The target is a DUF402 domain-containing protein from Bacillota.

Target sequence: MNVDYIDFKTVSLTSKLDTSIGAELQLTQTGKVSVKLPEEWSGFAFLYLNIVIHDPEDKYFVFDITTETVIKLPDDVKEFSEEAMNAGMEIAQDKTFEAIRGISVAMGINELDLSGK

Starting nanobody sequence, numbered sequentially along the chain: DVQLVESGGGLVQAGGSLRLSCAASGFTGDHYIIYWGRQAPGKGREWVSGIYVRGGYIAYASSVKGRFTISRDNAKNTLYLQMNNLKPEDTALYYCAKALVPEDGTVDYWGQGTQVTVSS

Folding the sequences together gives this model.
């Protein structure tokens, strides 16, 4: 399904870094997704992606970001489907990890590029 | 105080043209969709065309693509719908609307509408 990317925005960002640890950190990544649709079907959809990168105990490092990606489905599509969700989520993930890389560079912690991209 | 006031409706013969206007007020920022919908007698509401204001992305329902043109005058905060080659099937109450993109939900606001009647 061809889906148009329209807009992207970081909705919230929270981070913690405690440099007191004397060893390498082992980090894990979790993600959560949701979608919101205008009340009247228009083919516009708003995808929300929350990514948390953290050490298992949240002791030394937490990076918690929520993003909004705006997409438009093709003009002849009459409902939001699993196919639409999969296509939109690919875009949302790419944009979100691009944002994570840019933020990590600005913070001086370039190791946060965990997307494999 | 969001307000949407439509005008420009009327009676027109098939093949004719009309231009609808929507005066919008009480809106802040650009993180929203402003659009035209319509409701024919005895039918549900149908989305016609809209603009995602940030960046100006425009979309059309397939039923009006190529015949209708949406536009916006940013200085006047006014939304337009140029309707060409009108058909009897286009007869409806046309309304403008705003879909907000809030973090905790999308809320639509509608105007009262302006009647368009296309005679054969």
């Amino acid at each position: 399904m061809n889906v148009d990317y329209i807009d992207f925005k970081t909705v919230s960002l929270t981070s913690k870094l405690d440099t007191s640890i004397g060893a390498e950190l082992q980090l894990t990544q979790t993600g959560k997704v949701s979608v919101k649709l205008p009340e009247e079907w228009s083919g516009f959809a708003f995808l929300y992606l929350n990514i948390v990168i953290h050490d298992p105990e949240d002791k030394y490092f937490v990076f918690d970001i929520t993003t909004e990606t705006v997409i438009k489905l093709p003009d002849d599509v009459k409902e939001f489907s699993e196919e639409a969700m999969n296509a939109g989520m690919e875009i949302a993930q790419d944009k979100t990890f691009e944002a994570i890389r840019g933020i990590s560079v600005a913070m001086g912690i370039n190791e946060l590029d965990l997307s494999g991209k | 105080d969001v307000q949407l006031v439509e005008s420009g409706g009327g009676l027109v013969q098939a093949g004719g043209s009309l231009r609808l206007s929507c005066a919008a007020s009480g809106f802040t920022g650009d993180h929203y969709i402003i659009y035209w919908g319509r409701q024919a007698p005895g039918k549900g509401r149908e989305w016609v065309s809209g603009i995602y204001v940030r960046g100006g992305y425009i979309a059309y329902a397939s039923s009006v693509k190529g015949r209708f043109t949406i536009s916006r005058d940013n200085a006047k905060n006014t939304l337009y719908l140029q309707m060409n080659n009108l058909k009897p099937e286009d007869t409806a109450l046309y309304y403008c609307a705003k879909a907000l993109v809030p973090e905790d939900g999308t809320v639509d606001y509608w105007g009262q509408g302006t009647q368009v009647t296309v005679s054969s």

All structures and outcomes described here are computed predictions, and none is a laboratory measurement.

The first design carries Ala59Glu in CDR2 of the binder, where the alanine rests against Phe44 and Lys72 of the target. It is a far poorer predicted binder than the starting nanobody, which remains the parent sequence. The variant cannot be placed reliably on the target, but glutamate is probably too long and too polar for a space that suits a methyl group.

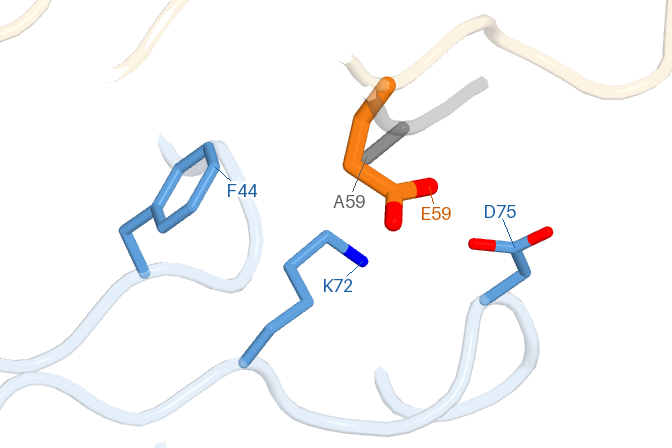
Ala59Glu is shown with the old side chain in gray, the new one in orange and target residues Phe44, Lys72 and Asp75 in blue. Only one of the repeated predictions is pictured each time, with dashes for its possible hydrogen bonds; some don't hold up in repeat predictions, and the text doesn't count them.

Tyr57Leu replaces a CDR2 tyrosine that lies against target Asp4, Ile6, Phe44 and Lys72 and forms a hydrogen bond to Asp4. The result is a large predicted loss, with no well-defined binding orientation. Although leucine is hydrophobic, its branched side chain may be unable to cover the surface that a flat ring spans.

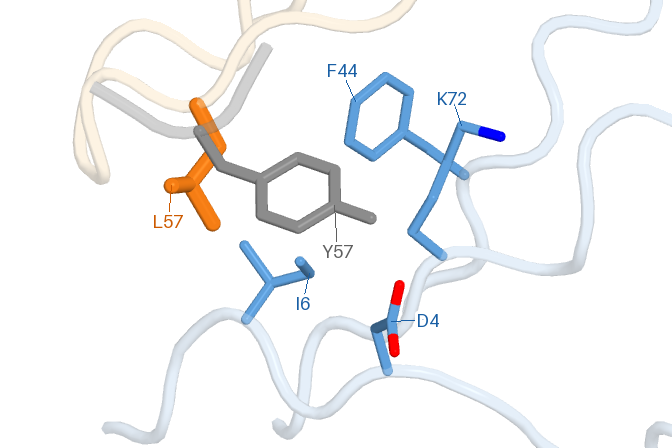
Tyr57Leu is shown with target residues Asp4, Ile6, Phe44 and Lys72.

In CDR3, Asp108Tyr removes an aspartate that touches target Glu39 despite their shared negative charge. The design comes out far behind in the prediction, and its position on the target is uncertain. Any relief from charge repulsion seems to be outweighed, perhaps by the difficulty of housing a bulky ring here.

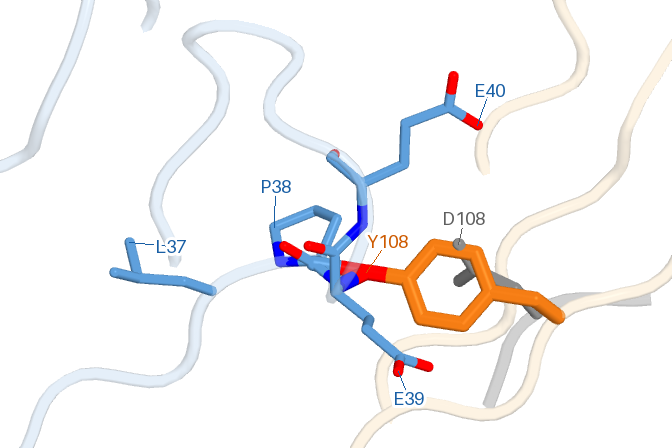
Asp108Tyr appears beside target Leu37, Pro38, Glu39 and Glu40.

Arg54Asp reverses the charge of a CDR2 residue that forms a salt bridge with target Asp7 while sitting near the positively charged target Lys9. The mutation is predicted to be damaging. No dependable structure emerges, though a likely cause is that attraction to Asp7 turns into repulsion, for which the nearby lysine does not compensate.

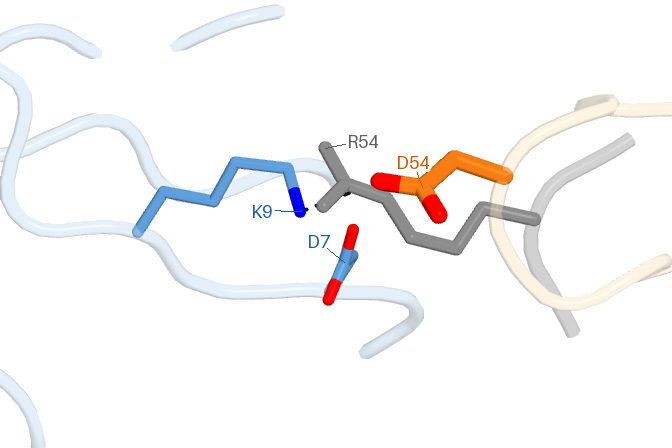
Arg54Asp is drawn with Asp7 and Lys9 of the target.

Tyr57Asn puts a small amide in place of the ring that meets target Asp4, Ile6, Phe44 and Lys72. This is predicted to destabilize the complex severely, and no clear binding mode remains. Since neither a polar side chain nor an aliphatic one substitutes for tyrosine, the broad aromatic face is probably what matters.

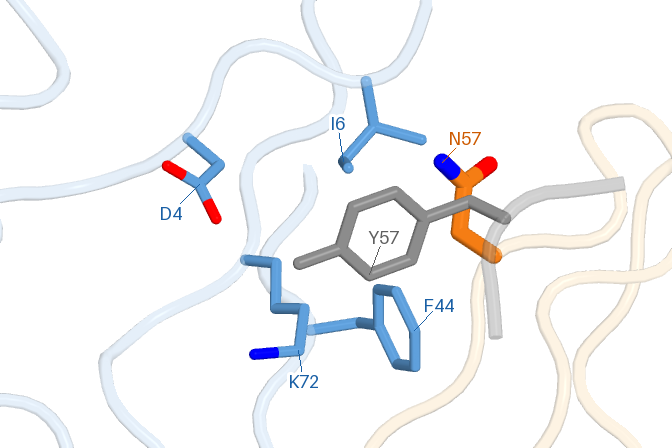
Target Asp4, Ile6, Phe44 and Lys72 are shown around Tyr57Asn.

With Ala59Asp, a shorter acid than glutamate takes the alanine's place beside target Phe44 and Lys72. The design is a poorer predicted binder than the parent sequence. Asp59 forms a salt bridge with Lys72, but it loses Phe44 and lies near the like charge of target Asp75. Elsewhere, binder Arg54 gains contact with target Lys9, and binder Tyr57 fits less closely against target Asp4. The new ion pair apparently cannot pay for the lost nonpolar contact and added repulsion.

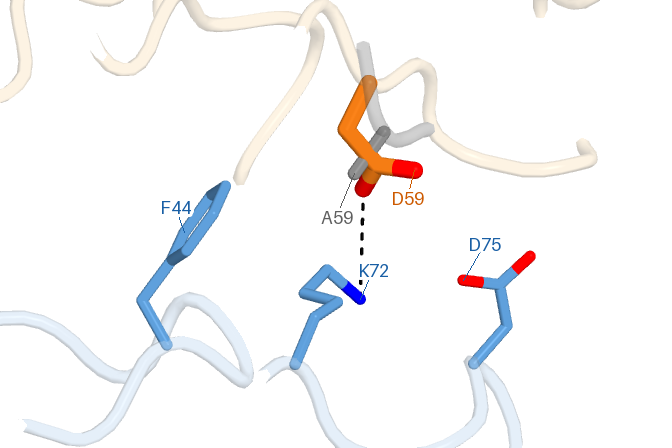
Ala59Asp is shown with target Phe44, Lys72 and Asp75.

Ile33Tyr enlarges a CDR1 side chain that nestles against target Phe44 and Phe46. A large predicted loss follows, and the binder has no trustworthy placement. An aromatic partner can suit phenylalanines, but the space here may be too confined for a rigid ring.

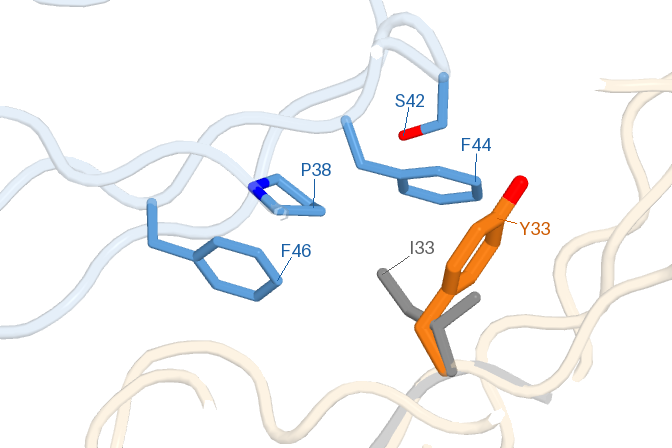
Ile33Tyr is laid onto the pose of the parent sequence, with target Pro38, Ser42, Phe44 and Phe46 drawn.

Asp108Arg introduces a positive charge where the binder's aspartate meets the acidic target Glu39. It is predicted to be highly damaging. The complex is too uncertain for contacts to be read, but the result with both arginine and tyrosine suggests that a compact side chain matters more here than complementary charge.

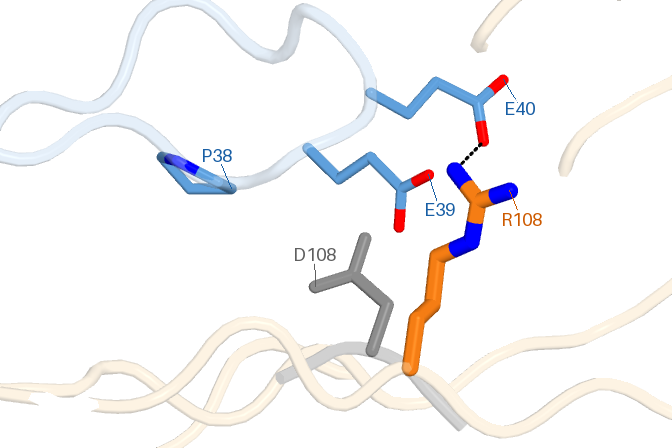
Asp108Arg appears with target Pro38, Glu39 and Glu40.

Tyr52His alters a CDR2 ring that contacts target Ile6, Asp7, Phe44 and Val70 and hydrogen-bonds to Asp7. In the prediction, this design falls far behind the parent sequence and finds no settled position. Histidine is smaller and more polar, so it plausibly covers this largely hydrophobic patch poorly and cannot reach as far as the tyrosine hydroxyl.

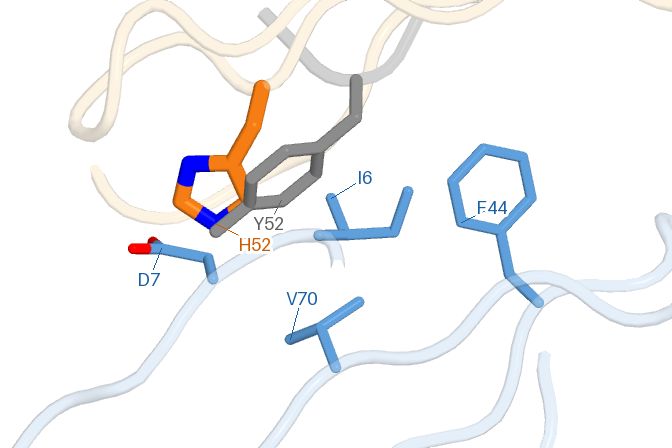
Tyr52His is drawn among target Ile6, Asp7, Phe44 and Val70.

Pro102Asn changes a CDR3 proline that only grazes target Lys36 and Tyr48. The design is a better predicted binder and becomes the parent sequence. Asn102 is just as peripheral, but its neighbours change their contacts: binder Val101 now meets target Lys36 and Pro38, while binder Glu103 trades a backbone hydrogen bond to Lys36 for contact with Tyr48. Removing the backbone constraint of proline may let the loop settle more closely on the target.

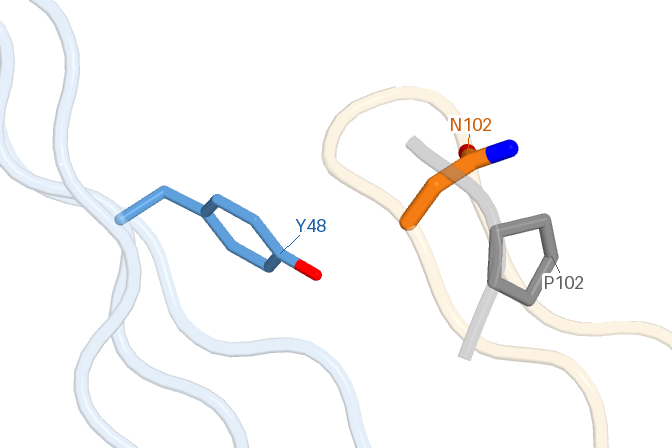
Pro102Asn is shown near Tyr48 of the target.

Asp108Arg is next made in this new background, where the aspartate both touches target Glu39 and shares backbone-mediated hydrogen bonds with it. Once more the predicted loss is large. Arg108 forms salt bridges with target Glu39 and Glu40, and binder His31 gains a hydrogen bond to target Lys9, yet the backbone-mediated bonds disappear. Binder Trp47 and Tyr57 also lose close contact with target Phe44 and Asp4, respectively, suggesting that the long side chain disturbs the wider fit.

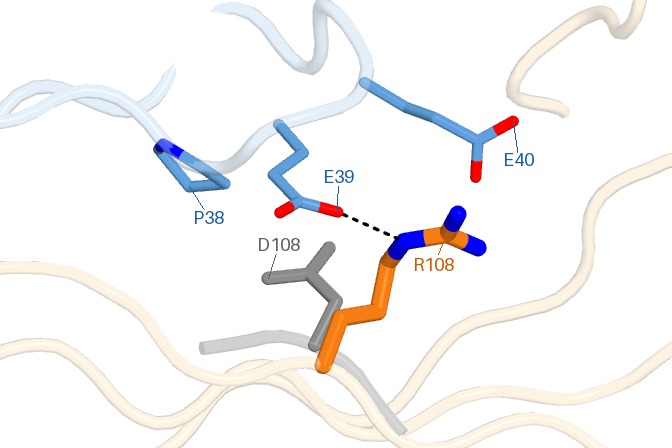
Asp108Arg is drawn with Pro38, Glu39 and Glu40 of the target.

Glu103Tyr places a ring at a CDR3 position that leans on target Tyr48. The mutation is predicted to be tolerated, without advantage, and is not kept. Tyr103 retains Tyr48 and also reaches target Thr66, while binder Thr106 loses contact with target Pro38, so the changes may offset each other.

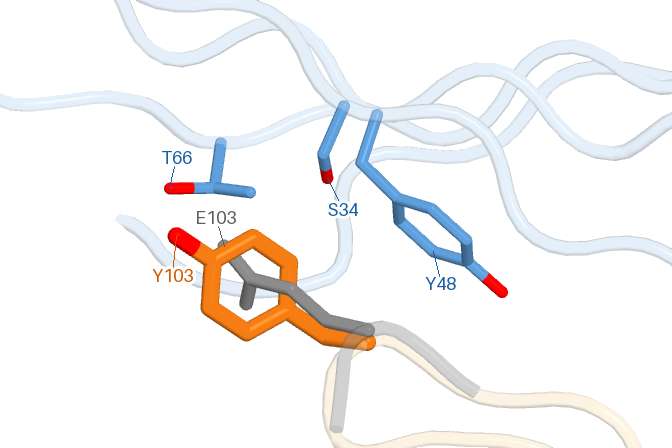
Glu103Tyr appears with target Ser34, Tyr48 and Thr66.

Ile33Phe brings a ring without a hydroxyl to the site where isoleucine touches target Phe44 and Phe46. The design is a much poorer predicted binder. Phe33 contacts target Ser42 and Phe44 but not Phe46, and binder Trp47, Tyr57 and Ala59 lose their packing against target Phe44, Asp4 and Lys72, respectively. Taken with Ile33Tyr, this points to ring bulk, which probably levers other parts of the interface out of place.

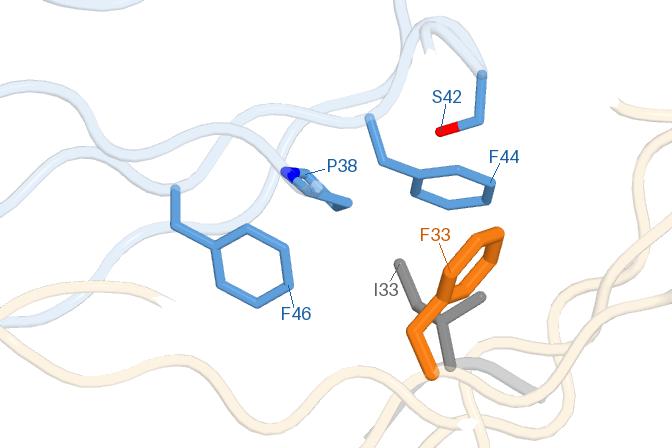
Ile33Phe is shown with target Pro38, Ser42, Phe44 and Phe46.

Thr106Ser removes a methyl group from a CDR3 residue that lies along target Lys36, Leu37 and Pro38 and hydrogen-bonds to the Leu37 backbone. It is predicted to be advantageous and joins Pro102Asn in the parent sequence. Ser106 keeps only the contact with Pro38, and the backbone of binder Asp108 loses its hydrogen bond to target Glu39. These contacts do not explain the improvement.

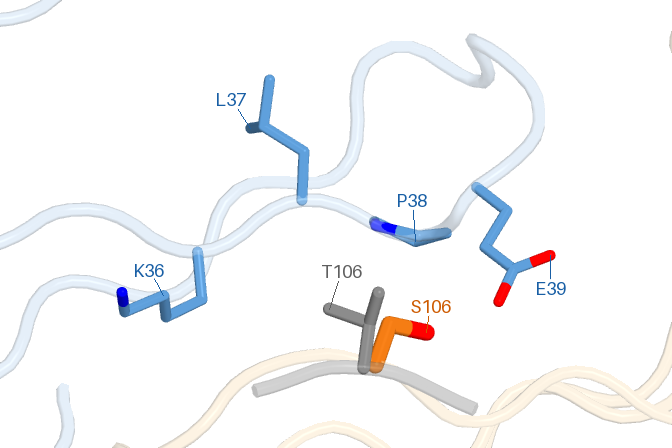
Thr106Ser is drawn alongside target Lys36, Leu37, Pro38 and Glu39.

Glu103Pro exchanges the glutamate next to target Tyr48 for an uncharged residue that restricts the backbone. The design comes out level in the prediction, leaving the parent sequence unchanged. Pro103 still touches Tyr48, which suggests that this contact needs neither a charge nor a flexible side chain.

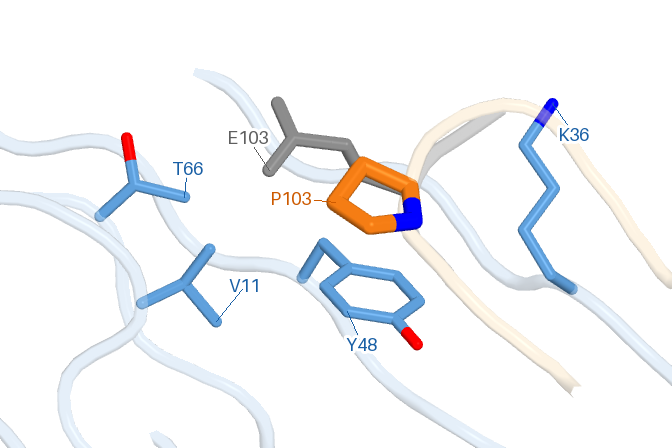
Glu103Pro appears with target Val11, Lys36, Tyr48 and Thr66.

Glu103Ala trims the same glutamate, still against target Tyr48, to a methyl group. There is neither a predicted gain nor a loss, and glutamate is retained. Ala103 preserves the contact, and binder Trp47 adds a backbone hydrogen bond to target Glu40. With such different residues performing alike, the side chain at position 103 probably contributes little.

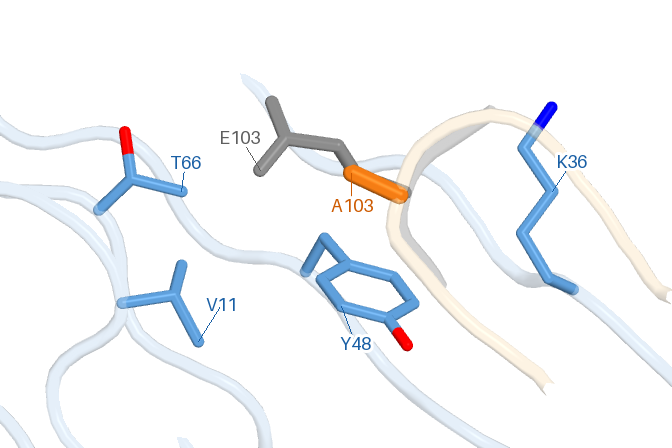
Target Val11, Lys36, Tyr48 and Thr66 are shown around Glu103Ala.

Gly55Thr adds a side chain at a CDR2 position that has no consistent contact with the target. The mutation is predicted to stabilize the complex and is carried into the parent sequence. Thr55 rests against target Asp7, and binder Arg54 is no longer close to the like charge of target Lys9. The benefit may come from the added contact, reduced repulsion or a less flexible loop.

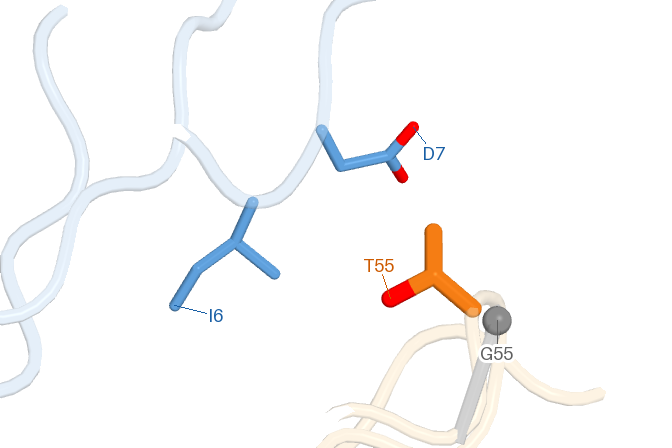
Gly55Thr is shown beside Ile6 and Asp7 of the target.

Tyr57Phe deletes the hydroxyl that hydrogen-bonds to target Asp4, leaving the ring that contacts this residue and target Ile6, Phe44 and Lys72. Predicted binding is essentially unchanged, and tyrosine stays. Phe57 keeps all of that packing without the hydrogen bond, and binder Arg54 gains close contact with target Asp7. Set against leucine and asparagine, this supports the ring as the important feature.

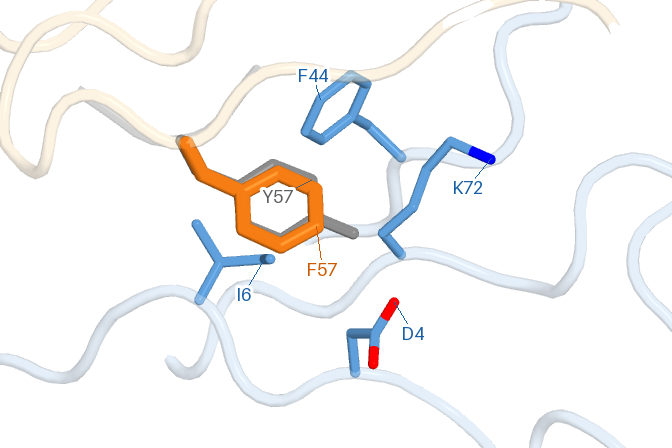
Tyr57Phe is drawn with target Asp4, Ile6, Phe44 and Lys72.

Ile33Leu moves the branch point of the side chain that touches target Phe44 and Phe46. It is predicted to be tolerated but offers no gain, so isoleucine remains. Leu33 keeps Phe44 and gives up Phe46. Loss of the Phe46 contact alone is therefore unlikely to account for the damage done by aromatic residues here, and size is the more plausible limit.

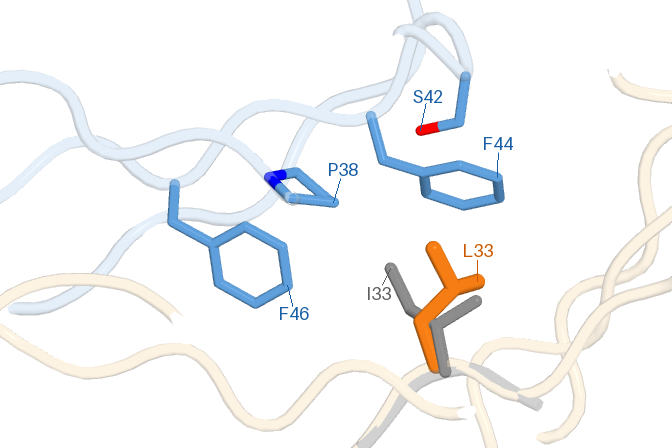
Ile33Leu appears with target Pro38, Ser42, Phe44 and Phe46.

The best design of the series combines Gly55Thr, Pro102Asn and Thr106Ser, and it is a far better predicted binder than the starting nanobody.

Final sequence: DVQLVESGGGLVQAGGSLRLSCAASGFTGDHYIIYWGRQAPGKGREWVSGIYVRTGYIAYASSVKGRFTISRDNAKNTLYLQMNNLKPEDTALYYCAKALVNEDGSVDYWGQGTQVTVSS

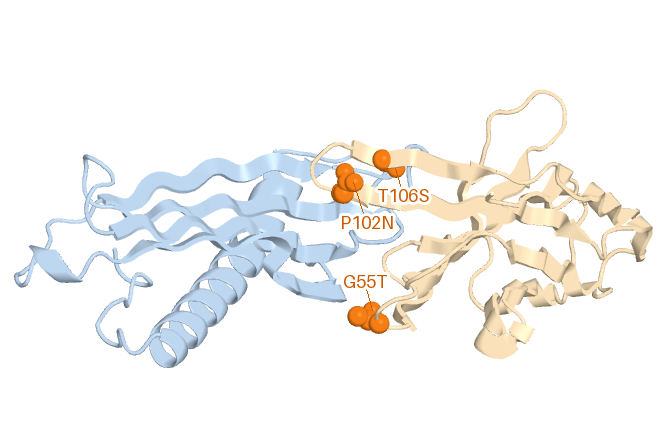
The whole final complex is shown with the target in pale blue, the binder in pale orange and the side chains of Thr55, Asn102 and Ser106 as orange spheres.

Against this target, the predictions favor a binder that closely fits the hydrophobic strand surface formed by target Ile6, Phe44, Phe46 and Val70. On the binder, that means tyrosine at 52, an aromatic ring at 57, isoleucine or leucine at 33, and a small, uncharged alanine at 59. Beside target Asp7, they favor arginine at binder position 54 for its salt bridge and threonine at 55. Along the target stretch from Lys36 to Glu40, CDR3 fares best with asparagine rather than proline at 102, serine at 106 and the compact aspartate at 108, whereas position 103 accepts varied side chains.

The changes predicted to weaken binding, and so best avoided, are rings at binder position 33, histidine at 52, loss of the ring at 57, acids at 54 or 59, and bulky residues at 108. A new salt bridge at 59 or 108 does not appear to be worth the packing and hydrogen bonds it displaces.